Researcher: The target is a cyanovirin-N domain-containing protein from unclassified Rotaria, possibly a single domain of it.

Target sequence: MSGFDRSSRDISLNGTILRATCKQADGTTDSHATLDLNSCIANINGKLVPRSGGNFAASCSQIRLHGTILSCMANGIDGNEVPAQINLSNFIANTDGELVPSE

Starting minibinder sequence: SEKEKKKRLKEIQKKLEELLKKLEKEVEDADEDAAEFLKDVIFWIEKLIEYLKNNKNDIRTFSIMLENMEVIIEQLPEYSEVFEEIKEEAKELQ

The two are predicted to dock like this:
């Protein structure tokens, strides 16, 4: 399953909301899709992982998106903050104009 | 030994600073989109260097930071080998 970015443009982040203009399955129609990344990413001891309902932002700060790489300062095991990153392309798909996380 | 560990940590810091200089030079020649990405990478490497300088006894956390950054360094394959060397050196000091 290819990442959403292969068929999407205008990829951006507003707070925790991922936004993209996704091409529908017909190859011509665009959808303005959104996905709340709190619904699909968790911070596990300073590492960002795909996880339904993970609510990563509750323990992260300085959240940034560049391309498909989400980065932040994530709370780790000992209560310190560490830089953490996750590639959204590895687990988010464009399914007929919708942003759909897998796993 | 502790003296040898301090020497190796300074070598790791120096390698990160050299990587930072290469990235900063690449920003000068990059188009707007590439420059923005490279500046983000630079920001995170600066965080690594700052952590290492201020937390010399916490190599475990520093190694976690290095492992996390592999995600973003993978987008820059020409720097992956140097970054991997830094990761391995940090693991040896744990």
């Amino acid at each position: 399953m290819s990442g959403f970015d292969r068929s999407s443009r205008d990829i951006s982040l507003n707070g925790t909301i991922l936004r993209a203009t996704c091409k529908q399955a017909d190859g011509t129609t665009d959808s303005h899709a959104t996905l709340d990344l709190n619904s699909c990413i968790a911070n596990i001891n300073g590492k960002l992982v795909p996880r339904s309902g993970g609510n990563f932002a509750a323990s992260c700060s300085q959240i940034r998106l560049h391309g498909t790489i989400l980065s932040c300062m994530a709370n780790g095991i000992d209560g310190n903050e560490v830089p953490a990153q996750i590639n959204l392309s590895n687990f988010i798909a464009n399914t007929d104009g919708e942003l759909v996380p897998s796993e | 030994s502790e003296k040898e560990k301090k020497k190796r940590l300074k070598e790791i810091q120096k390698k990160l600073e050299e990587l930072l200089k290469k990235l900063e030079k690449e920003v000068e020649d990059a188009d707007e989109d590439a420059a923005e990405f490279l500046k983000d990478v630079i920001f995170w490497i600066e965080k690594l260097i700052e952590y290492l300088k201020n937390n010399k006894n916490d190599i475990r956390t520093f190694s976690i930071m290095l492992e996390n950054m592999e995600v973003i360094i993978e987008q820059l394959p020409e720097y992956s080998e140097v970054f991997e060397e830094i990761k391995e050196e940090a693991k040896e000091l744990q």

Modeller: Every structure and binding outcome here comes from computation, with nothing measured experimentally.

Researcher: Explain what Glu36Asn does to the binding of the minibinder.

Modeller: It leaves predicted binding about unchanged. Glu36, in the binder's second helix, rests against His66 on a target strand. Asparagine is shorter and uncharged, and its contacts are unknown because the variant's pose is uncertain. The negative charge seems dispensable, but with no gain, the starting design remains the parent.

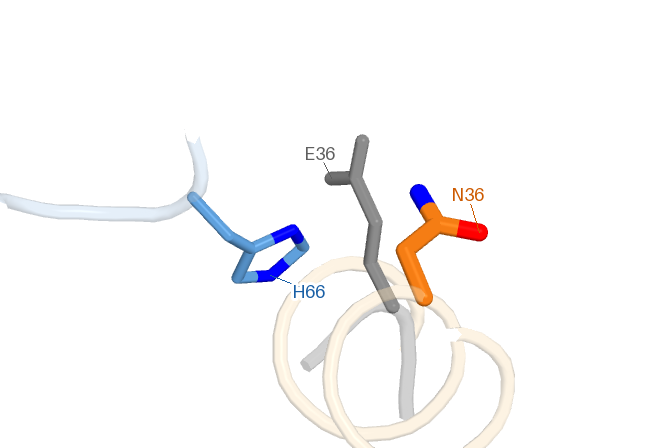
Glu36Asn beside target His66, with the old side chain in gray, the new one in orange and target residues in blue. Dashes in these pictures mark polar contacts in a single prediction; the discussion ignores those that don't recur across predictions.

Researcher: Does the Arg60Ala variant weaken or strengthen the association with the target?

Modeller: It is predicted to do neither. Arg60, in the binder's third helix, only grazes target Ile77. The alanine variant cannot be placed reliably, but the long, charged side chain appears to add little in this parent. The mutation is not kept.

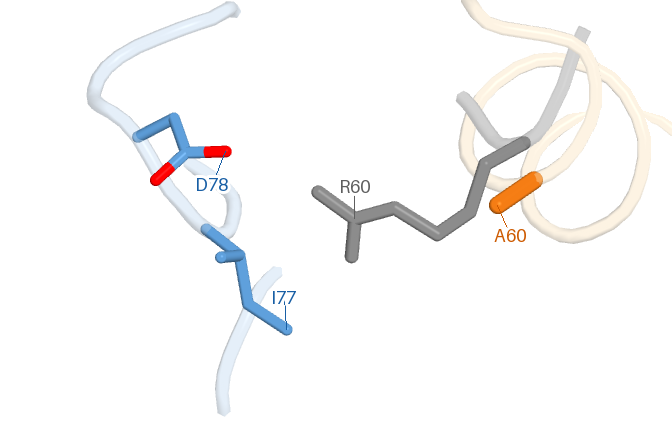
Arg60Ala with target Ile77 and Asp78.

Researcher: Is binding gained or reduced with Phe43Tyr?

Modeller: Neither; computed binding is about level. Phe43, in the second helix, lies against target Arg64. Tyrosine adds a hydroxyl and instead hydrogen-bonds to target Gln62, while binder Ile72 loses touch with target Ile69. The gain and losses may cancel, and Phe43 stays.

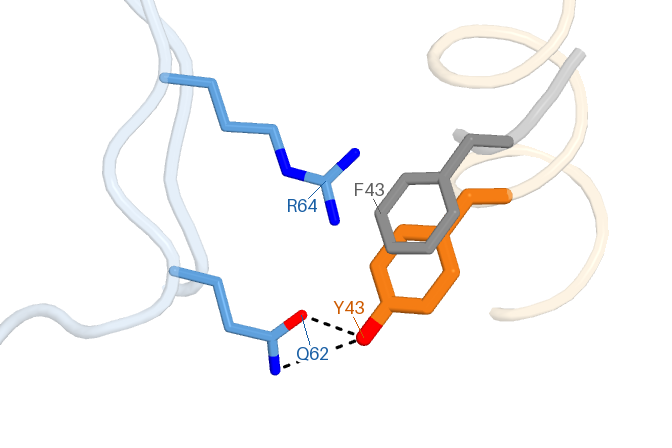
Phe43Tyr with target Gln62 and Arg64.

Researcher: If Asp33Gln were the only difference from the parent, would binding remain the same?

Modeller: Yes, it is expected to stay much the same. Aspartate and glutamine both just brush target His66 from the second helix, which suggests a peripheral position. Binder Glu36 also stops leaning on His66, at no evident cost. The parent stands.

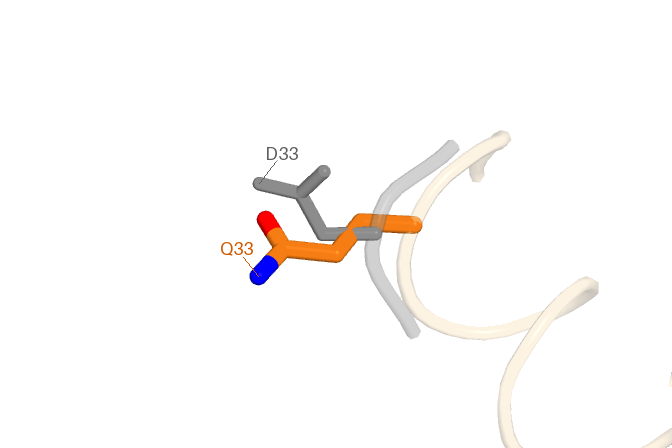
Asp33Gln, with no target residue close enough to be drawn.

Researcher: What happens to binding when the binder carries Ile64Val, Asn68Met and Val71Leu?

Modeller: Predicted binding deteriorates, so they are dropped. All lie in the third helix. In the parent, Ile64 has no consistent target contact, whereas Asn68 hydrogen-bonds to the backbone of target Gly46 and Pro83 and sits against Ala84. Val71 nestles among target Ile69, Gln85, Ile86 and Asn87. Methionine cannot reproduce the amide's hydrogen bonds, and leucine may crowd the valine's site, but the variant has no dependable pose and the blame cannot be divided.

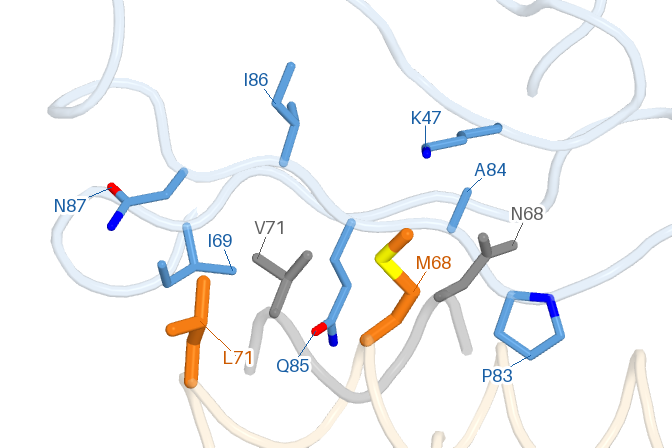
Asn68Met and Val71Leu with target residues including Ile69, Pro83, Ala84 and Gln85.

Researcher: Explain what Asn68Pro alone does to binding.

Modeller: It impairs predicted binding and is discarded. Proline has no side-chain amide to offer the backbone of target Gly46 and Pro83, and it tends to kink a helix. Either could account for the loss, and the pose is too uncertain to tell which.

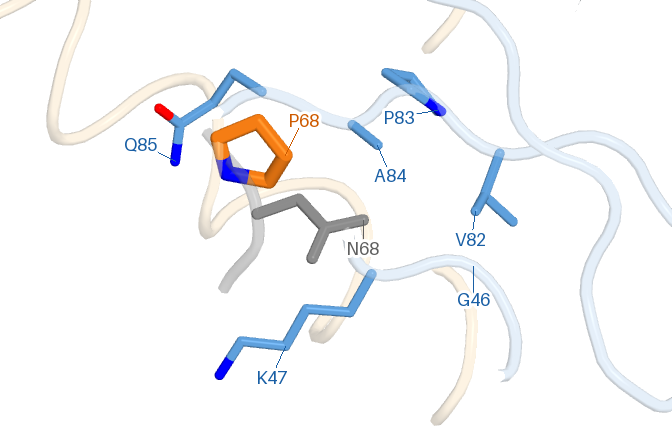
Asn68Pro with target residues including Gly46, Pro83 and Ala84.

Researcher: Does Met65Phe weaken or strengthen the association?

Modeller: It weakens it in the prediction, so Met65 stays. This third-helix methionine lies on a nonpolar patch of target strand, Val82 and Pro83. Phenylalanine is also hydrophobic, but its broad, rigid ring may not fit where a flexible chain does. No clear pose emerges to confirm that.

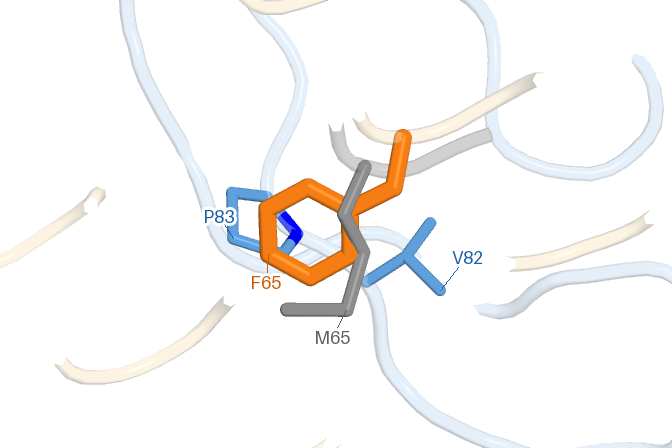
Met65Phe with target Val82 and Pro83.

Researcher: Is binding gained or reduced with Met65Gln?

Modeller: Reduced, as computed, again without a trustworthy pose. Glutamine has roughly methionine's reach, but its polar tip is a poor partner for target Val82 and Pro83. Together with the phenylalanine result, this suggests the site needs a side chain that is both nonpolar and pliable. The parent is unchanged.

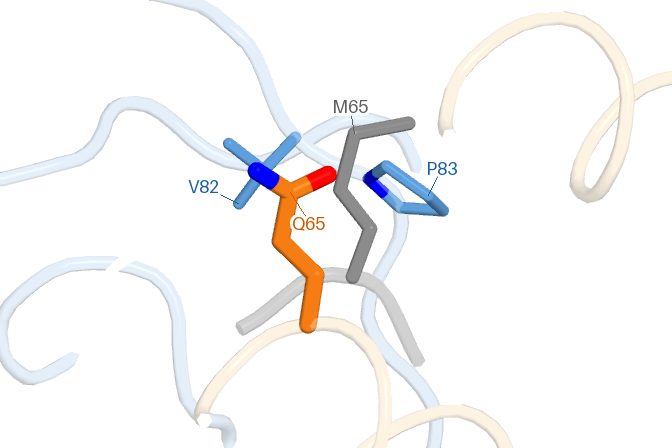
Met65Gln with target Val82 and Pro83.

Researcher: If Glu36Ser, Asn68Asp and Val71Pro were the only differences from the parent, would binding remain the same?

Modeller: No, it is predicted to decrease, and none is kept. Serine shortens the side chain next to target His66. Aspartate, unlike Asn68, cannot donate side-chain hydrogen bonds to the target's backbone carbonyls. Proline may distort the helix where Val71 meets target Ile69 and Gln85. With simultaneous mutations and an unresolved pose, these remain possibilities.

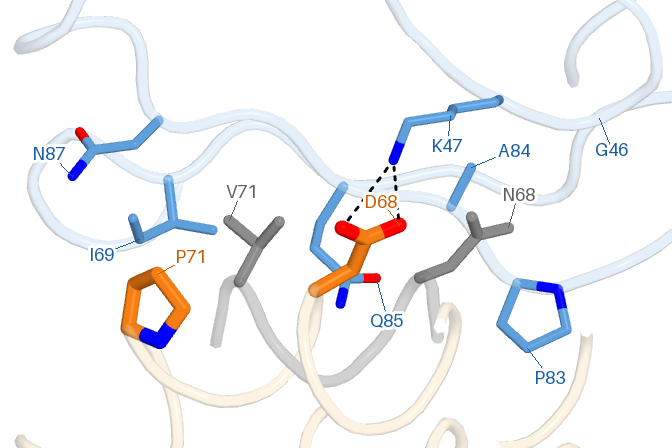
Asn68Asp and Val71Pro with target residues including Gly46, Ile69, Pro83 and Gln85.

Researcher: What happens to binding with Phe37Leu, Asp40His and Met65Lys?

Modeller: Modelled binding deteriorates, and the set is rejected. In the parent's second helix, Phe37 lies against target His66 and hydrogen-bonds to it through the binder backbone, while Asp40 forms a salt bridge with target Arg64. The variant removes the phenyl ring and the acid, and puts a charge where Met65 meets target Val82 and Pro83. Lysine there would fit the pattern of earlier losses, but it isn't isolated and the new contacts are unknown.

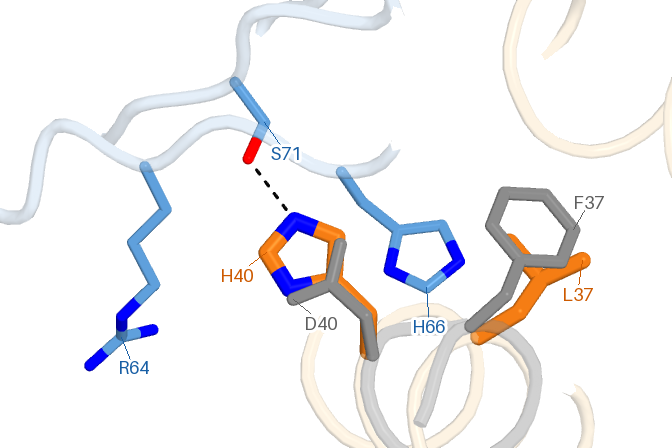
Asp40His and Phe37Leu with target Arg64, His66 and Ser71.

Researcher: Explain what Glu36Ser does by itself.

Modeller: It leaves predicted binding essentially unchanged and is not adopted. The small serine only skims target His66, where glutamate rests against it. As with asparagine, this suggests the contact matters little, and it points to Asn68Asp, Val71Pro or both as the source of the earlier combined loss.

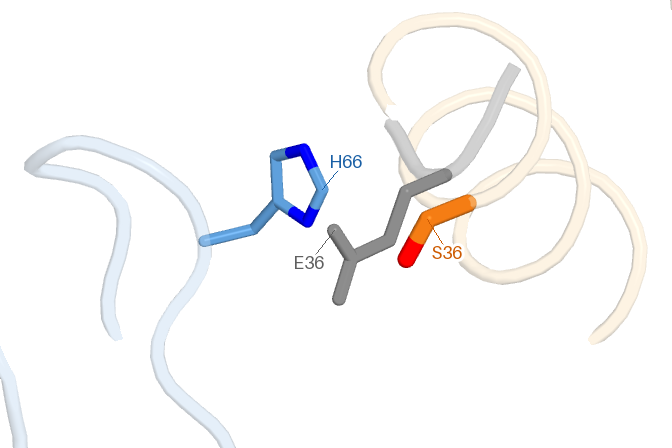
Glu36Ser beside target His66.

Researcher: Does Met69Leu weaken or strengthen the association?

Modeller: Neither, according to the prediction. This third-helix residue hydrogen-bonds to target Gln85 through its own backbone, so leucine can keep the same bond. Binder Trp44 picks up a contact with target Arg64, without apparent benefit. Met69 is retained.

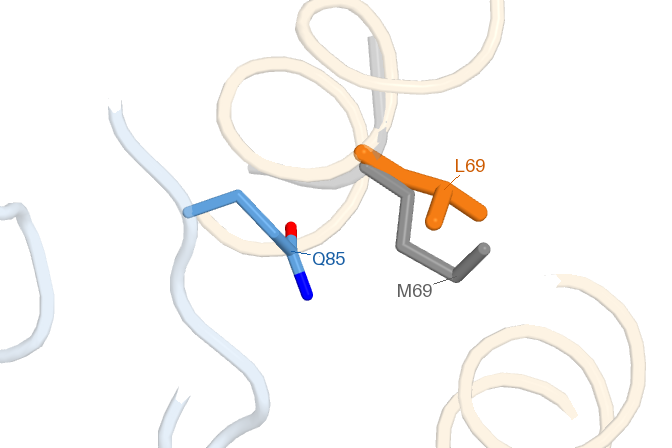
Met69Leu with target Gln85.

Researcher: Is binding gained or reduced with Trp44Asn?

Modeller: Gained, by a large predicted margin, and this variant becomes the parent. Trp44, in the second helix, spreads over target Ser71, Cys72, Met73 and Pro83. The much smaller asparagine keeps the Pro83 contact and adds a hydrogen bond to target Gln85.

The surroundings shift too. Binder Asp40 now meets target His66, binder Phe43 meets target Met73, and binder Arg60 settles on target Ile77. Meanwhile binder Tyr51 loses its hydrogen bond to target Asn80, binder Met65 leaves Pro83, and binder Met69 gives up its backbone bond to Gln85. One reading is that the bulky indole keeps the helices from seating well, while a small amide makes room and supplies a polar partner.

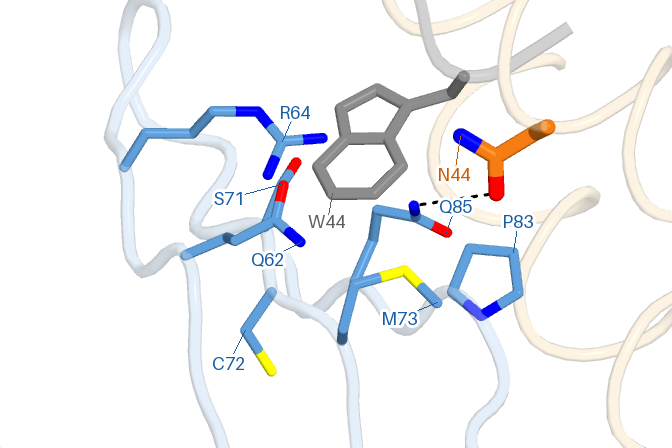
Trp44Asn with target residues including Ser71, Met73, Pro83 and Gln85.

Researcher: If the binder's Lys47Val were the only difference from this parent, would binding remain the same?

Modeller: No, it is predicted to fall sharply, so the lysine stays. Binder Lys47, a helical turn beyond Asn44, lies against target Pro83, plausibly using its long hydrocarbon stem. Valine may be too short to reach, and its branching is less suited to a helix. The variant's pose is doubtful, and that contact alone doesn't clearly explain so large a drop.

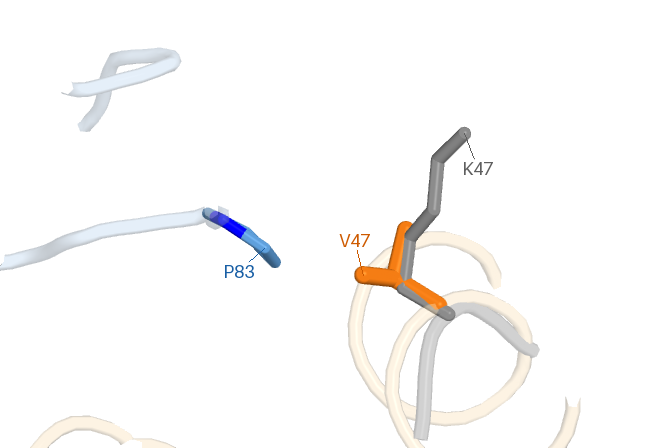
Binder Lys47Val with target Pro83, the variant laid onto the parent's pose.

Researcher: What happens to binding with Asp40Met, Ile45Ala and Leu48Ile?

Modeller: Predicted binding improves greatly, and all three pass into the new parent. Asp40 has a salt bridge with target Arg64 and contacts His66; methionine trades these for nonpolar packing on target Ile69. Binder Phe37 also reaches Ile69, and binder Phe43 reaches target Pro83, so broader hydrophobic contact may outweigh the lost charge pair. Binder positions 45 and 48, also in the second helix, have no consistent target contact before or after, but could alter how the helices fit together. No one mutation can take the credit.

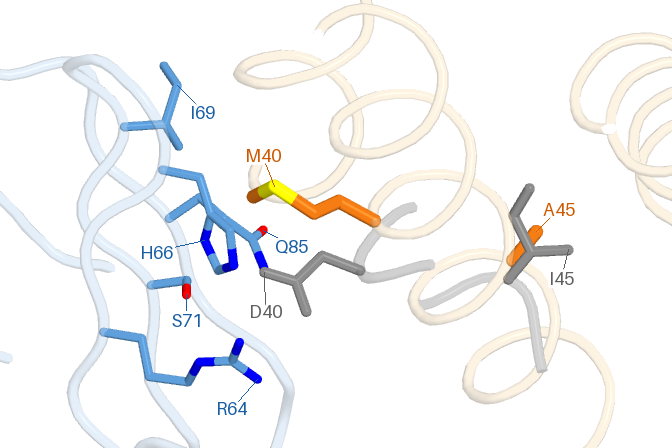
Asp40Met and Ile45Ala with target residues including Arg64, His66 and Ile69.

Researcher: Explain what Ile72Leu does to binding.

Modeller: It enhances predicted binding and is carried forward. In this parent, Ile72 of the third helix lies against target Gln85. Leucine holds that contact and also reaches target Ile69. It branches farther from the backbone, which may let it cover this hydrophobic spot better.

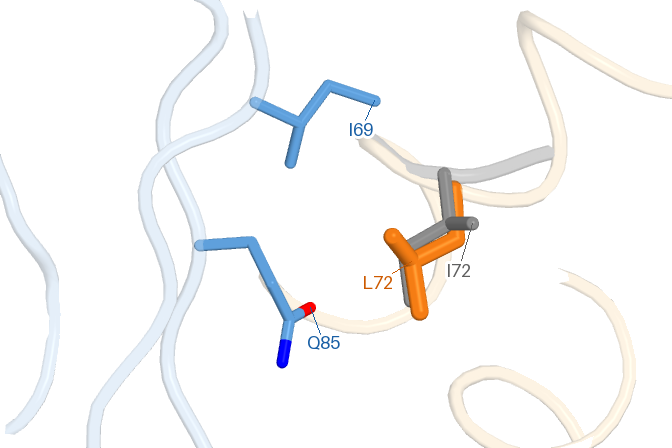
Ile72Leu with target Ile69 and Gln85.

Researcher: Which design is best overall?

Modeller: The one combining Asp40Met, Trp44Asn, Ile45Ala, Leu48Ile and Ile72Leu. It is predicted to bind far better than the starting design, and its interface is modelled with confidence.

Final sequence: SEKEKKKRLKEIQKKLEELLKKLEKEVEDADEDAAEFLKMVIFNAEKIIEYLKNNKNDIRTFSIMLENMEVLIEQLPEYSEVFEEIKEEAKELQ

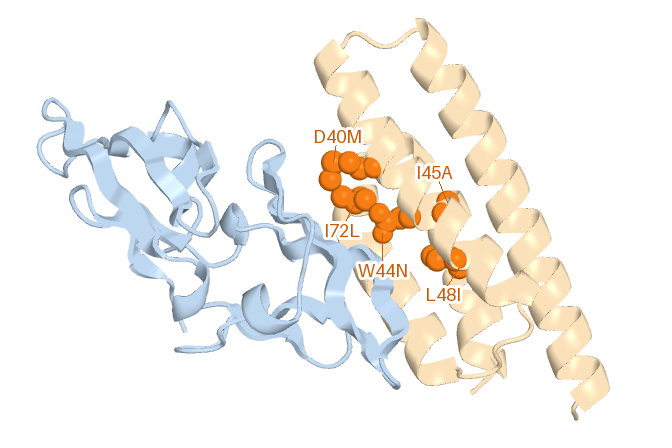
The final complex, with the target in pale blue, the binder in pale orange and side chains that differ from the start as orange spheres.

Researcher: What does this target want from a binder?

Modeller: The predictions favor two helices laid across its strands. Around target His66 and Ile69, they favor nonpolar side chains: binder Phe37 touches both, Leu72 covers Ile69, and Met40 rests on His66 in the final model. Along the target strand from Val82 to Ile86, they favor a flexible, hydrophobic methionine at binder position 65, a long lysine at 47 and a compact valine at 71, though that valine is only varied in combination. Binder Phe43 covers target Met73 and Pro83.

Small amides supply the hydrogen bonds, from binder Asn44 to target Gln85 and from binder Asn68 to the backbone of target Gly46 and Pro83. Binder Glu67 adds an untested salt bridge with the target's Lys47.

Binder positions 33, 36, 43, 60 and 69 tolerate the substitutions tried in the starting design. The predictions argue against bulky tryptophan at 44, valine at 47, aromatic or polar replacements at 65, and giving up the asparagine at 68, particularly for proline.